Designing a minibinder for a Corynebacterium CinA-like protein

The starting design is a 72-residue minibinder, modelled with its second and third helices against strands and loops of a competence/damage-inducible CinA-like protein from Corynebacterium.

Target: MSENSAELLVNFLRERGETIGTCESLTAGLLAATIAQVPGASEVLRGGIVTYATDLKSSLADVPAELIDEYGVVSAPVAAAMAAGAQQRLGVDWAVGLTGVAGPDDQEGHPPGVVFLGIAGPGGVSSERVLPTQHLRWAIRPGAAEPEQVVDGSRNEIRCCCVEYALGRVVELGNKT

Starting binder: SLLEAPRVKKAKKDLKKVFDFIEQYLIERGDEEKLRMVRKNRDGWFGGEVDKLSAAQIYALARALINQFVLN

The predicted pose of the binder on its target:
């Protein structure tokens, strides 16, 4: 795990006078903890919400239950809603939502390594698949005609990889604003 | 398995040849990072996951691997 990404994020936010918060499912606080390892992180990290159970996404992060019913928790819409909810609840400029499958079992028909990242920032809310170019593998869903790329690794490797990916993406998106 | 369809058995053998080809291709180019990825992928599939696939899925996987590591 590269501590450099967390240092870059903290310095980036400090220079802008901006704050960040998290809404974490599969990473279960690891993103917030990784940010907190950086000296001076208290200037930028306001806190995080761990929404490990499905209902907590709604009760703590204001994710609409209807969205979860329609798309499932492992989805782009829910990841975006987690980020947006955390942004408002924590009163931060940036918020990150992470939801997905760490494994070893599938979830909602998704193989391990299917992870969605939501980012809510000053420029709006977005979501994307976590697809780190050097940590990918091919997976095939039951009944699918074609394989898809997912995050490669054991349960903890997937969680750590998602954290690293999220840290980098916030800085990338912030540089465009 | 004595119950494995000949088409699936052939597809598994062909997939092994595809991995052999990709690994040699990457060795010749000195791309150690991609070689590590390919070997990890291979171990996962032949550690049991390939047994879950139809022949058609195995060939789809082979095409994806070639596109990613050779034709990319």
């Amino acid at each position: 795990m590269s501590e450099n990404s967390a240092e870059l994020l903290v310095n980036f936010l400090r220079e802008r006078g901006e704050t960040i918060g998290t809404c974490e499912s599969l990473t279960a606080g690891l993103l917030a903890a990784t940010i907190a390892q950086v000296p001076g992180a208290s200037e930028v990290l306001r806190g995080g919400i761990v929404t490990y159970a499905t209902d907590l996404k709604s009760s703590l992060a204001d994710v609409p239950a209807e969205l979860i019913d329609e798309y499932g928790v492992v989805s782009a819409p829910v990841a975006a809603a987690m980020a947006a909810g955390a942004q408002q609840r924590l009163g931060v400029d940036w918020a990150v939502g992470l939801t997905g499958v760490a494994g070893p079992d599938d979830q909602e028909g998704h193989p391990p390594g299917v992870v969605f990242l939501g980012i809510a920032g000053p420029g709006g809310v977005s979501s994307e698949r976590v697809l780190p170019t050097q940590h990918l593998r091919w997976a095939i869903r039951p009944g699918a005609a074609e394989p898809e790329q997912v995050v490669d690794g054991s349960r903890n490797e997937i969680r750590c990889c998602c954290v690293e990916y999220a840290l980098g993406r916030v800085v990338e998106l912030g540089n465009k604003t | 398995s004595l119950l494995e369809a000949p088409r699936v058995k052939k597809a598994k053998k062909d997939l092994k040849k595809v991995f052999d080809f990709i690994e040699q291709y990457l060795i010749e180019r000195g791309d150690e990072e991609k070689l590590r990825m390919v070997r990890k992928n291979r171990d996962g599939w032949f550690g049991g996951e390939v047994d879950k696939l139809s022949a058609a899925q195995i060939y789809a996987l082979a095409r994806a691997l070639i596109n990613q590591f050779v034709l990319n």

The binder's L61, A64, L65 and Q68 gather around target W138, while its W45, L53 and Q57 meet target I140. Binder K40 and R63 form salt bridges with target D152 and E146, respectively.

Every structure and outcome here is computed, not measured in an experiment. Each mutant is built from and compared with the baseline, the best design so far. All mutations are in the binder.

1. Q: What do K40F, R63Q and L65K do together? A: Predicted affinity falls, and the mutant cannot be placed reliably on the target. It removes the charges that pair with target D152 and E146 and puts a lysine where leucine meets target W138. Any of these could contribute.

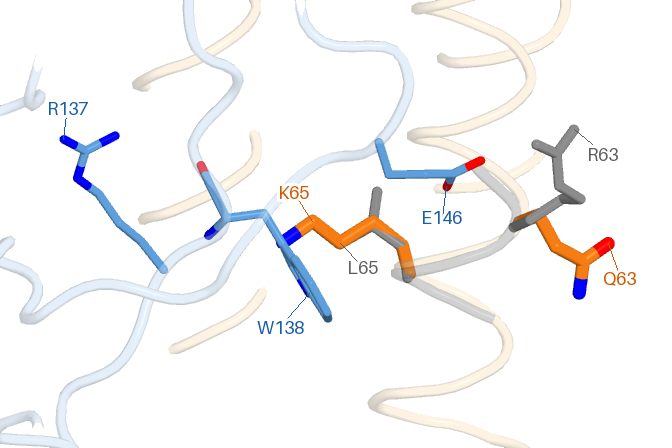
R63Q and L65K overlaid on the baseline pose near target R137, W138 and E146, with old side chains gray, new ones orange and target residues blue. Each close-up shows one of several predicted models, with close polar atoms joined by dashes; the discussion ignores those that don't recur across predictions.

2. Q: How does K40R fare? A: Predicted binding is stronger. On helix 2, arginine keeps lysine's salt bridge to target D152 and adds one to target E157. Its longer reach and broad charged tip probably suit this acidic patch. The mutant becomes the baseline.

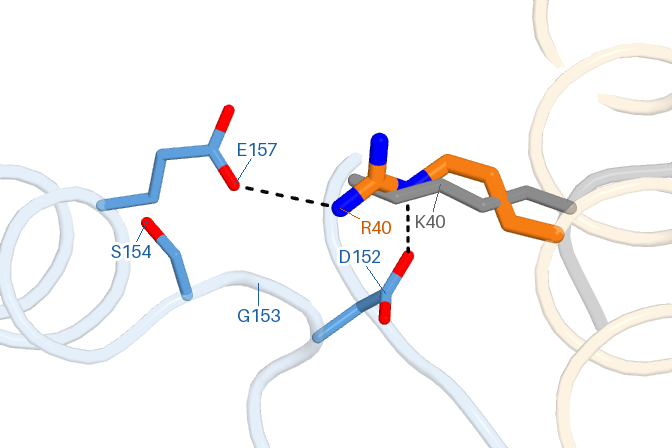
K40R beside target D152 and E157.

3. Q: What follows from R36V with L61W? A: The predicted effect is strongly negative, and the binding mode becomes uncertain. R36 has no persistent target contact, whereas L61, on helix 3, rests against target W138. Crowding by tryptophan is plausible, but neither mutation is tested alone.

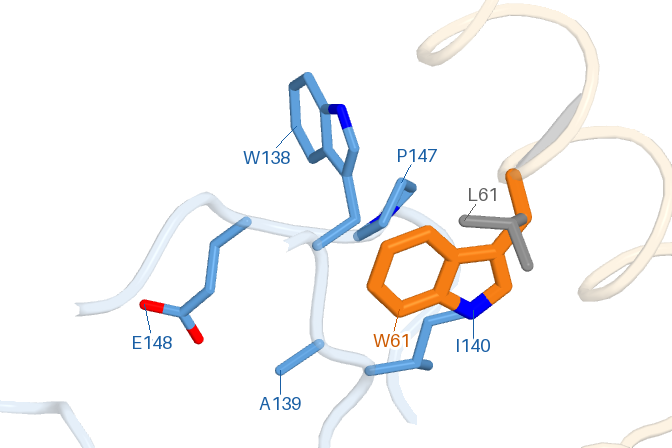
L61W overlaid on the baseline pose near target W138, I140 and P147.

4. Q: How about Q57M with R63Q? A: Predicted affinity falls sharply, with no dependable placement. Methionine's side chain cannot replace Q57's hydrogen bond to the backbone of target A144, and glutamine lacks the charge R63 offers target E146. Either loss may matter.

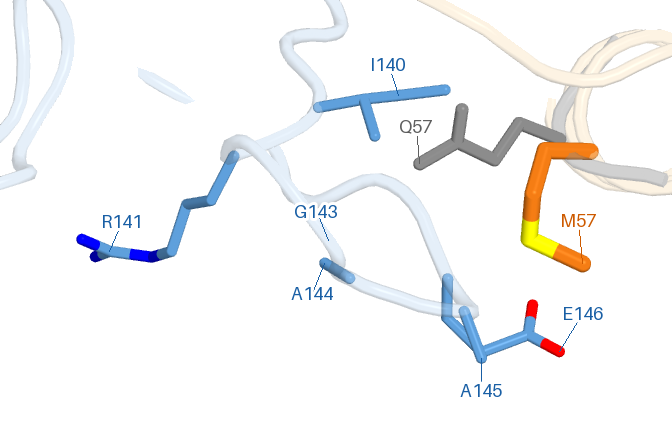
Q57M overlaid on the baseline pose near target I140, A144 and E146.

5. Q: What happens with E33Q, L53I and L61E? A: Predicted binding is much weaker, and the pose is unresolved. In the baseline, E33 grazes target Q134, the loop residue L53 meets target I140, and L61 meets target W138. Burying a charge at 61 seems the likeliest problem, though this mutant cannot isolate it.

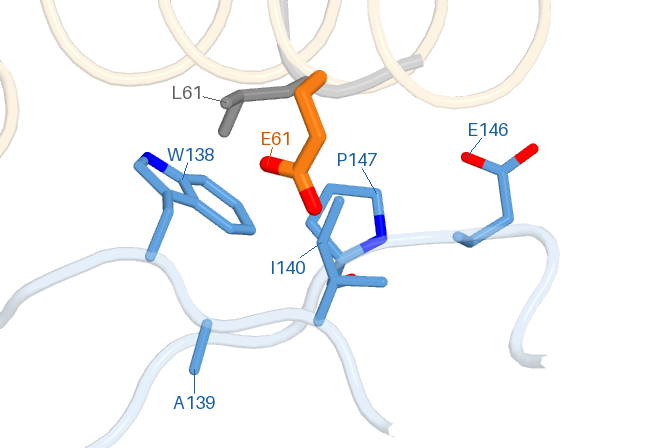
L61E overlaid on the baseline pose near target W138, I140 and P147.

6. Q: What does A60V do? A: It is predicted to be highly deleterious, leaving no trustworthy pose. A60, on helix 3, only brushes target A145, E146 and P147. That light contact may mean a close fit against the loop, with no room for a branched side chain.

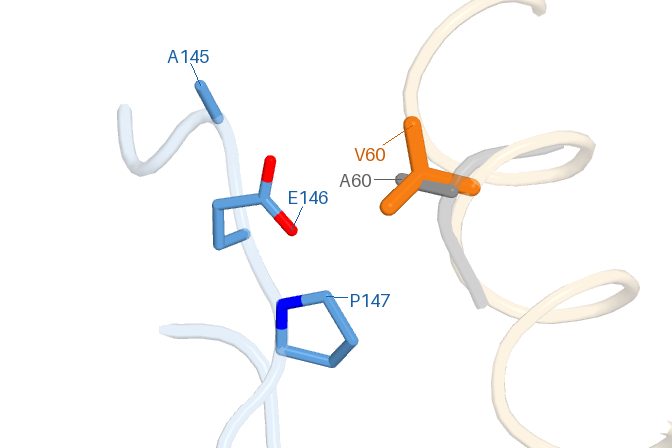
A60V beside target A145, E146 and P147.

7. Q: And A60V combined with R63M and L65F? A: Predicted affinity drops steeply, again without a reliable placement. The added mutations remove the charge facing target E146 and enlarge a side chain touching target W138. They do not rescue A60V, and their own effects remain unknown.

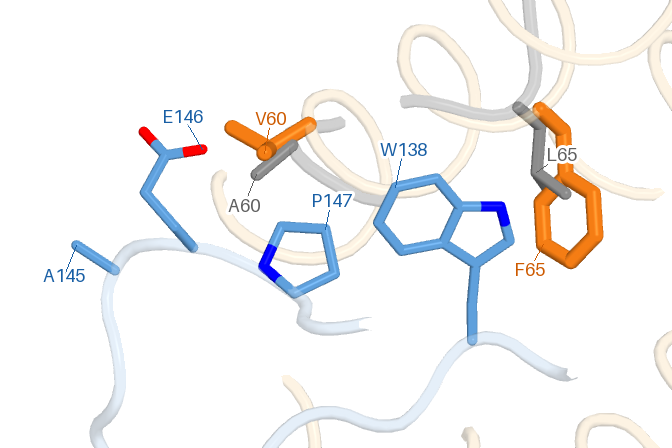
A60V and L65F near target W138, A145, E146 and P147.

8. Q: What is the effect of A64V? A: It is predicted to be neutral. Valine retains alanine's contact with target W138 and reaches target P147, which binder A60 now also rests against. Binder Q68, however, loses a hydrogen bond to target Q149, so gains and losses may cancel. The baseline keeps A64.

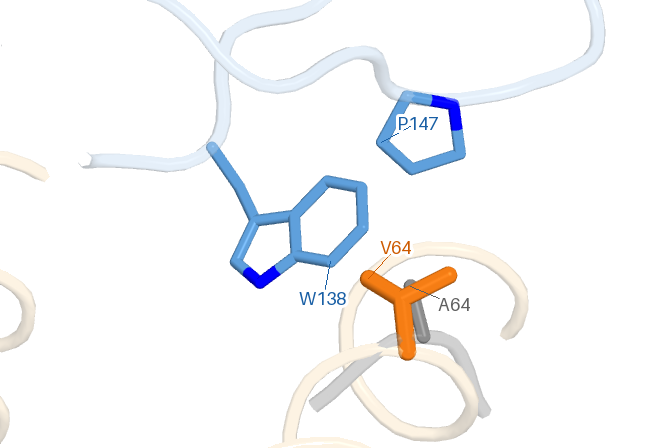
A64V beside target W138 and P147.

9. Q: How do E33V and Q68N fare together? A: Predicted affinity rises substantially. Valine settles against target Q134, which glutamate only grazed. The shorter N68 still touches target W138 and hydrogen-bonds to target Q149, but gives up the hydrogen bond to W138. Binder W45 gains a hydrogen bond to the W138 backbone, and binder F69 meets that residue as A64 loses touch with it. Better overall seating may explain the gain, which cannot be assigned to either mutation. Both enter the baseline.

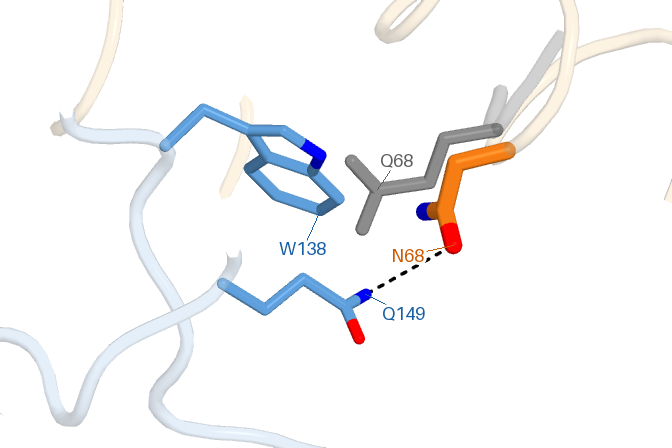
Q68N beside target W138 and Q149.

10. Q: What do M37E, N41E and N68E do? A: The predicted effect is large and negative. Position 37 loses its contacts with target Q134, H135 and L136. E41 keeps a hydrogen bond to the backbone of target W138 but not to that of L136. E68 hydrogen-bonds to W138 instead of target Q149. The binder's V33, W45 and F69 also lose contacts, suggesting that the added charges unsettle the fit.

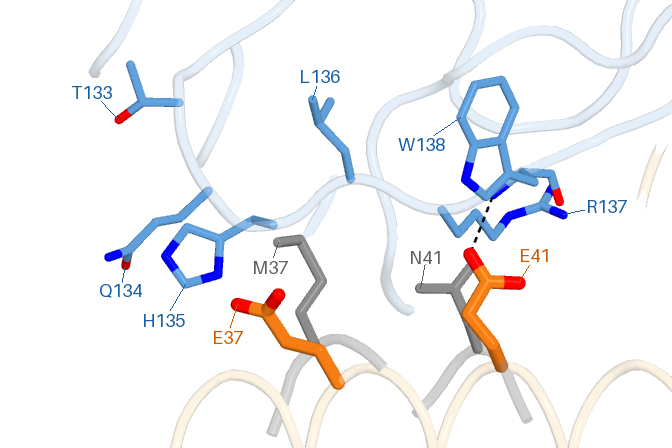
N41E and M37E along target residues T133 to W138.

11. Q: What about M37E alone? A: Predicted binding is far weaker, so this mutation is damaging by itself. Glutamate trades methionine's packing along target Q134 to L136 for a hydrogen bond to the H135 backbone. Binder W45 and A64 gain contacts, but binder N41 and N68 lose hydrogen bonds and F69 leaves target W138. This spot on helix 2 appears to prefer a nonpolar side chain.

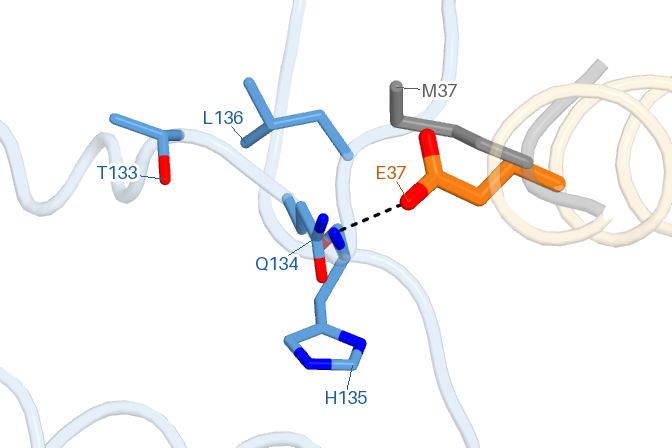
M37E beside target Q134, H135 and L136.

12. Q: What comes of Q57G, N68Q and F69M? A: The set is predicted to be severely deleterious, with an uncertain binding mode. Glycine removes the side chain that meets target I140 and A144, and may loosen helix 3. The other mutations restore the starting glutamine at 68 and remove an aromatic neighbour of target W138. Their shares cannot be separated.

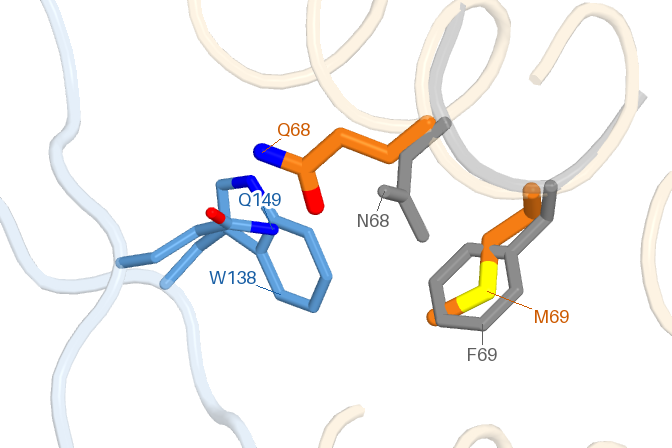
N68Q and F69M overlaid on the baseline pose near target W138 and Q149.

13. Q: How do G44Y, W45F and N68F fare? A: The predicted effect is positive. Where glycine made no lasting contact, Y44 lies against target R137 and hydrogen-bonds to it. F45 leans on target W138, giving up tryptophan's backbone hydrogen bond there and its contact with target I140. F68 loses the hydrogen bond to target Q149 but covers target L136 and W138. Added aromatic packing may outweigh the lost bonds, though no mutation earns individual credit. All are carried forward.

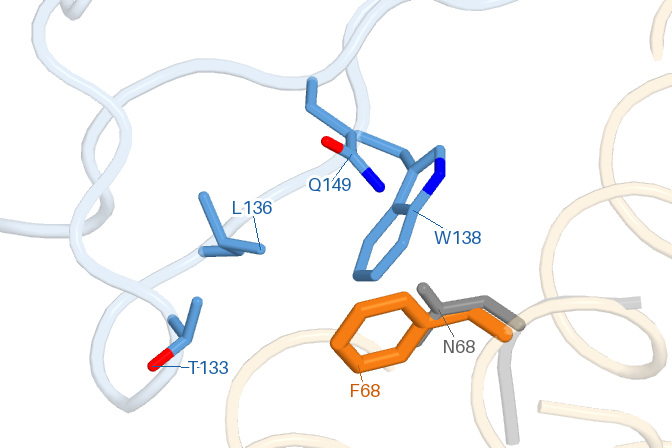
N68F beside target L136, W138 and Q149.

14. Q: What happens with Y44R, Q57Y and A60V? A: Predicted affinity falls heavily, and no reliable pose emerges. Arginine puts a like charge near target R137, and tyrosine replaces the glutamine bonded to target A144. A60V, damaging alone on an earlier baseline, could be explanation enough.

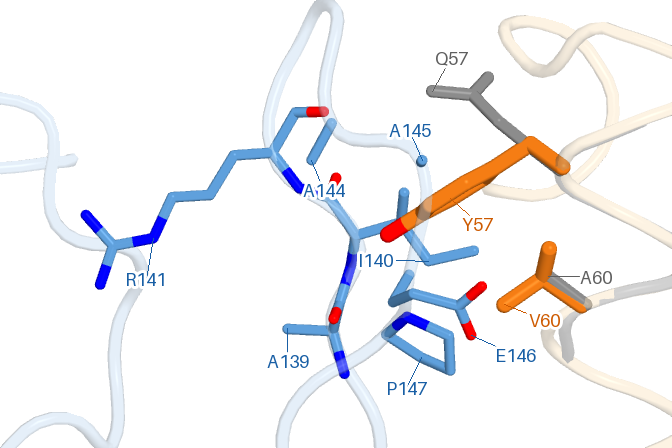
Q57Y and A60V overlaid on the baseline pose near target I140, A144 and P147.

15. Q: What does R36M do? A: Predicted binding is essentially unchanged. Arginine only skims target H135, and methionine makes no consistent contact, suggesting that this helix 2 position contributes little. The baseline keeps R36.

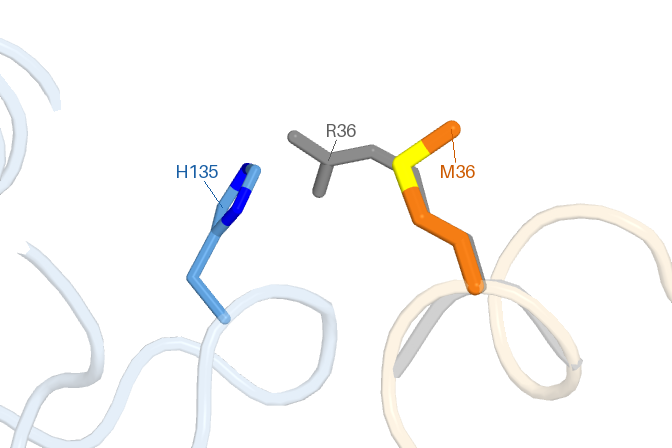
R36M near target H135.

16. Q: How about R40F with F68L? A: Predicted binding is much weaker, with no dependable pose. F40 cannot form salt bridges with target D152 and E157, and L68 offers less surface to target L136 and W138. Mutant 1 also carries F40 and fares poorly, but neither mutant isolates it.

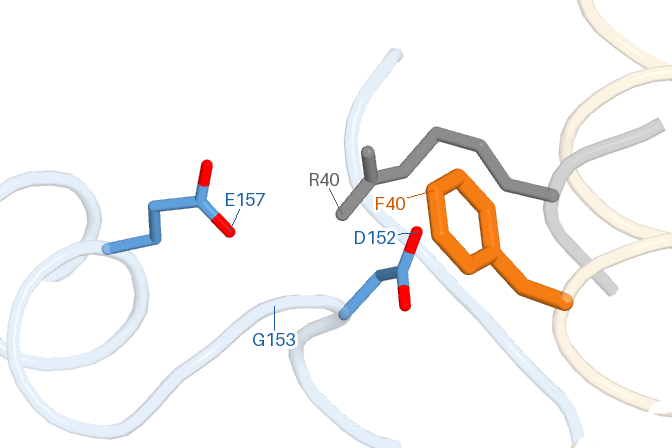
R40F near target D152 and E157.

The best design is mutant 13, which differs from the start by E33V, K40R, G44Y, W45F and Q68F. Its interface is modelled with confidence, and its predicted binding is far stronger than the starting design's.

Final binder: SLLEAPRVKKAKKDLKKVFDFIEQYLIERGDEVKLRMVRRNRDYFFGGEVDKLSAAQIYALARALINFFVLN

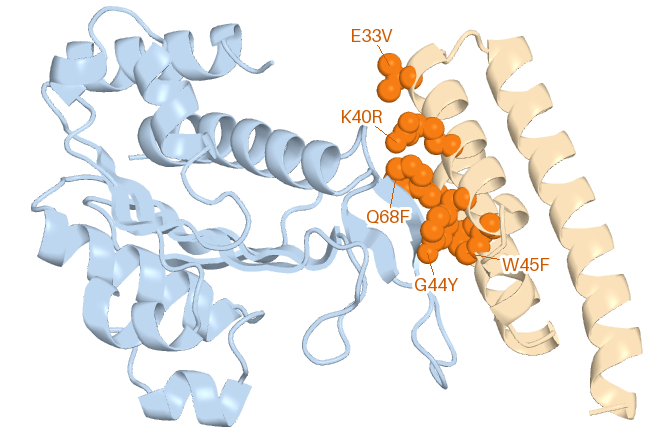
The final complex, with the target pale blue, the binder pale orange and side chains that differ from the start as orange spheres.

The predictions favor a nonpolar, partly aromatic cradle for target W138, built from binder F45, L61, L65, F68 and F69. Along the neighbouring stretch, they favor nonpolar V33 and M37 against target Q134, N41's amide bonding to the backbone of target L136 and W138, and Y44's ring against target R137. Binder L53 and Q57 cover target I140, with Q57 also bonding to target A144. Arginine at 40 suits the target's acidic D152 and E157. Position 60 is best left as alanine, while 36 tolerates methionine and 64 tolerates valine.

The clearest changes to avoid are valine at 60 and glutamate at 37. Replacing Q57, L61 or R63, or removing the positive charge at 40, also accompanies weaker predicted binding, though only in combination with other mutations.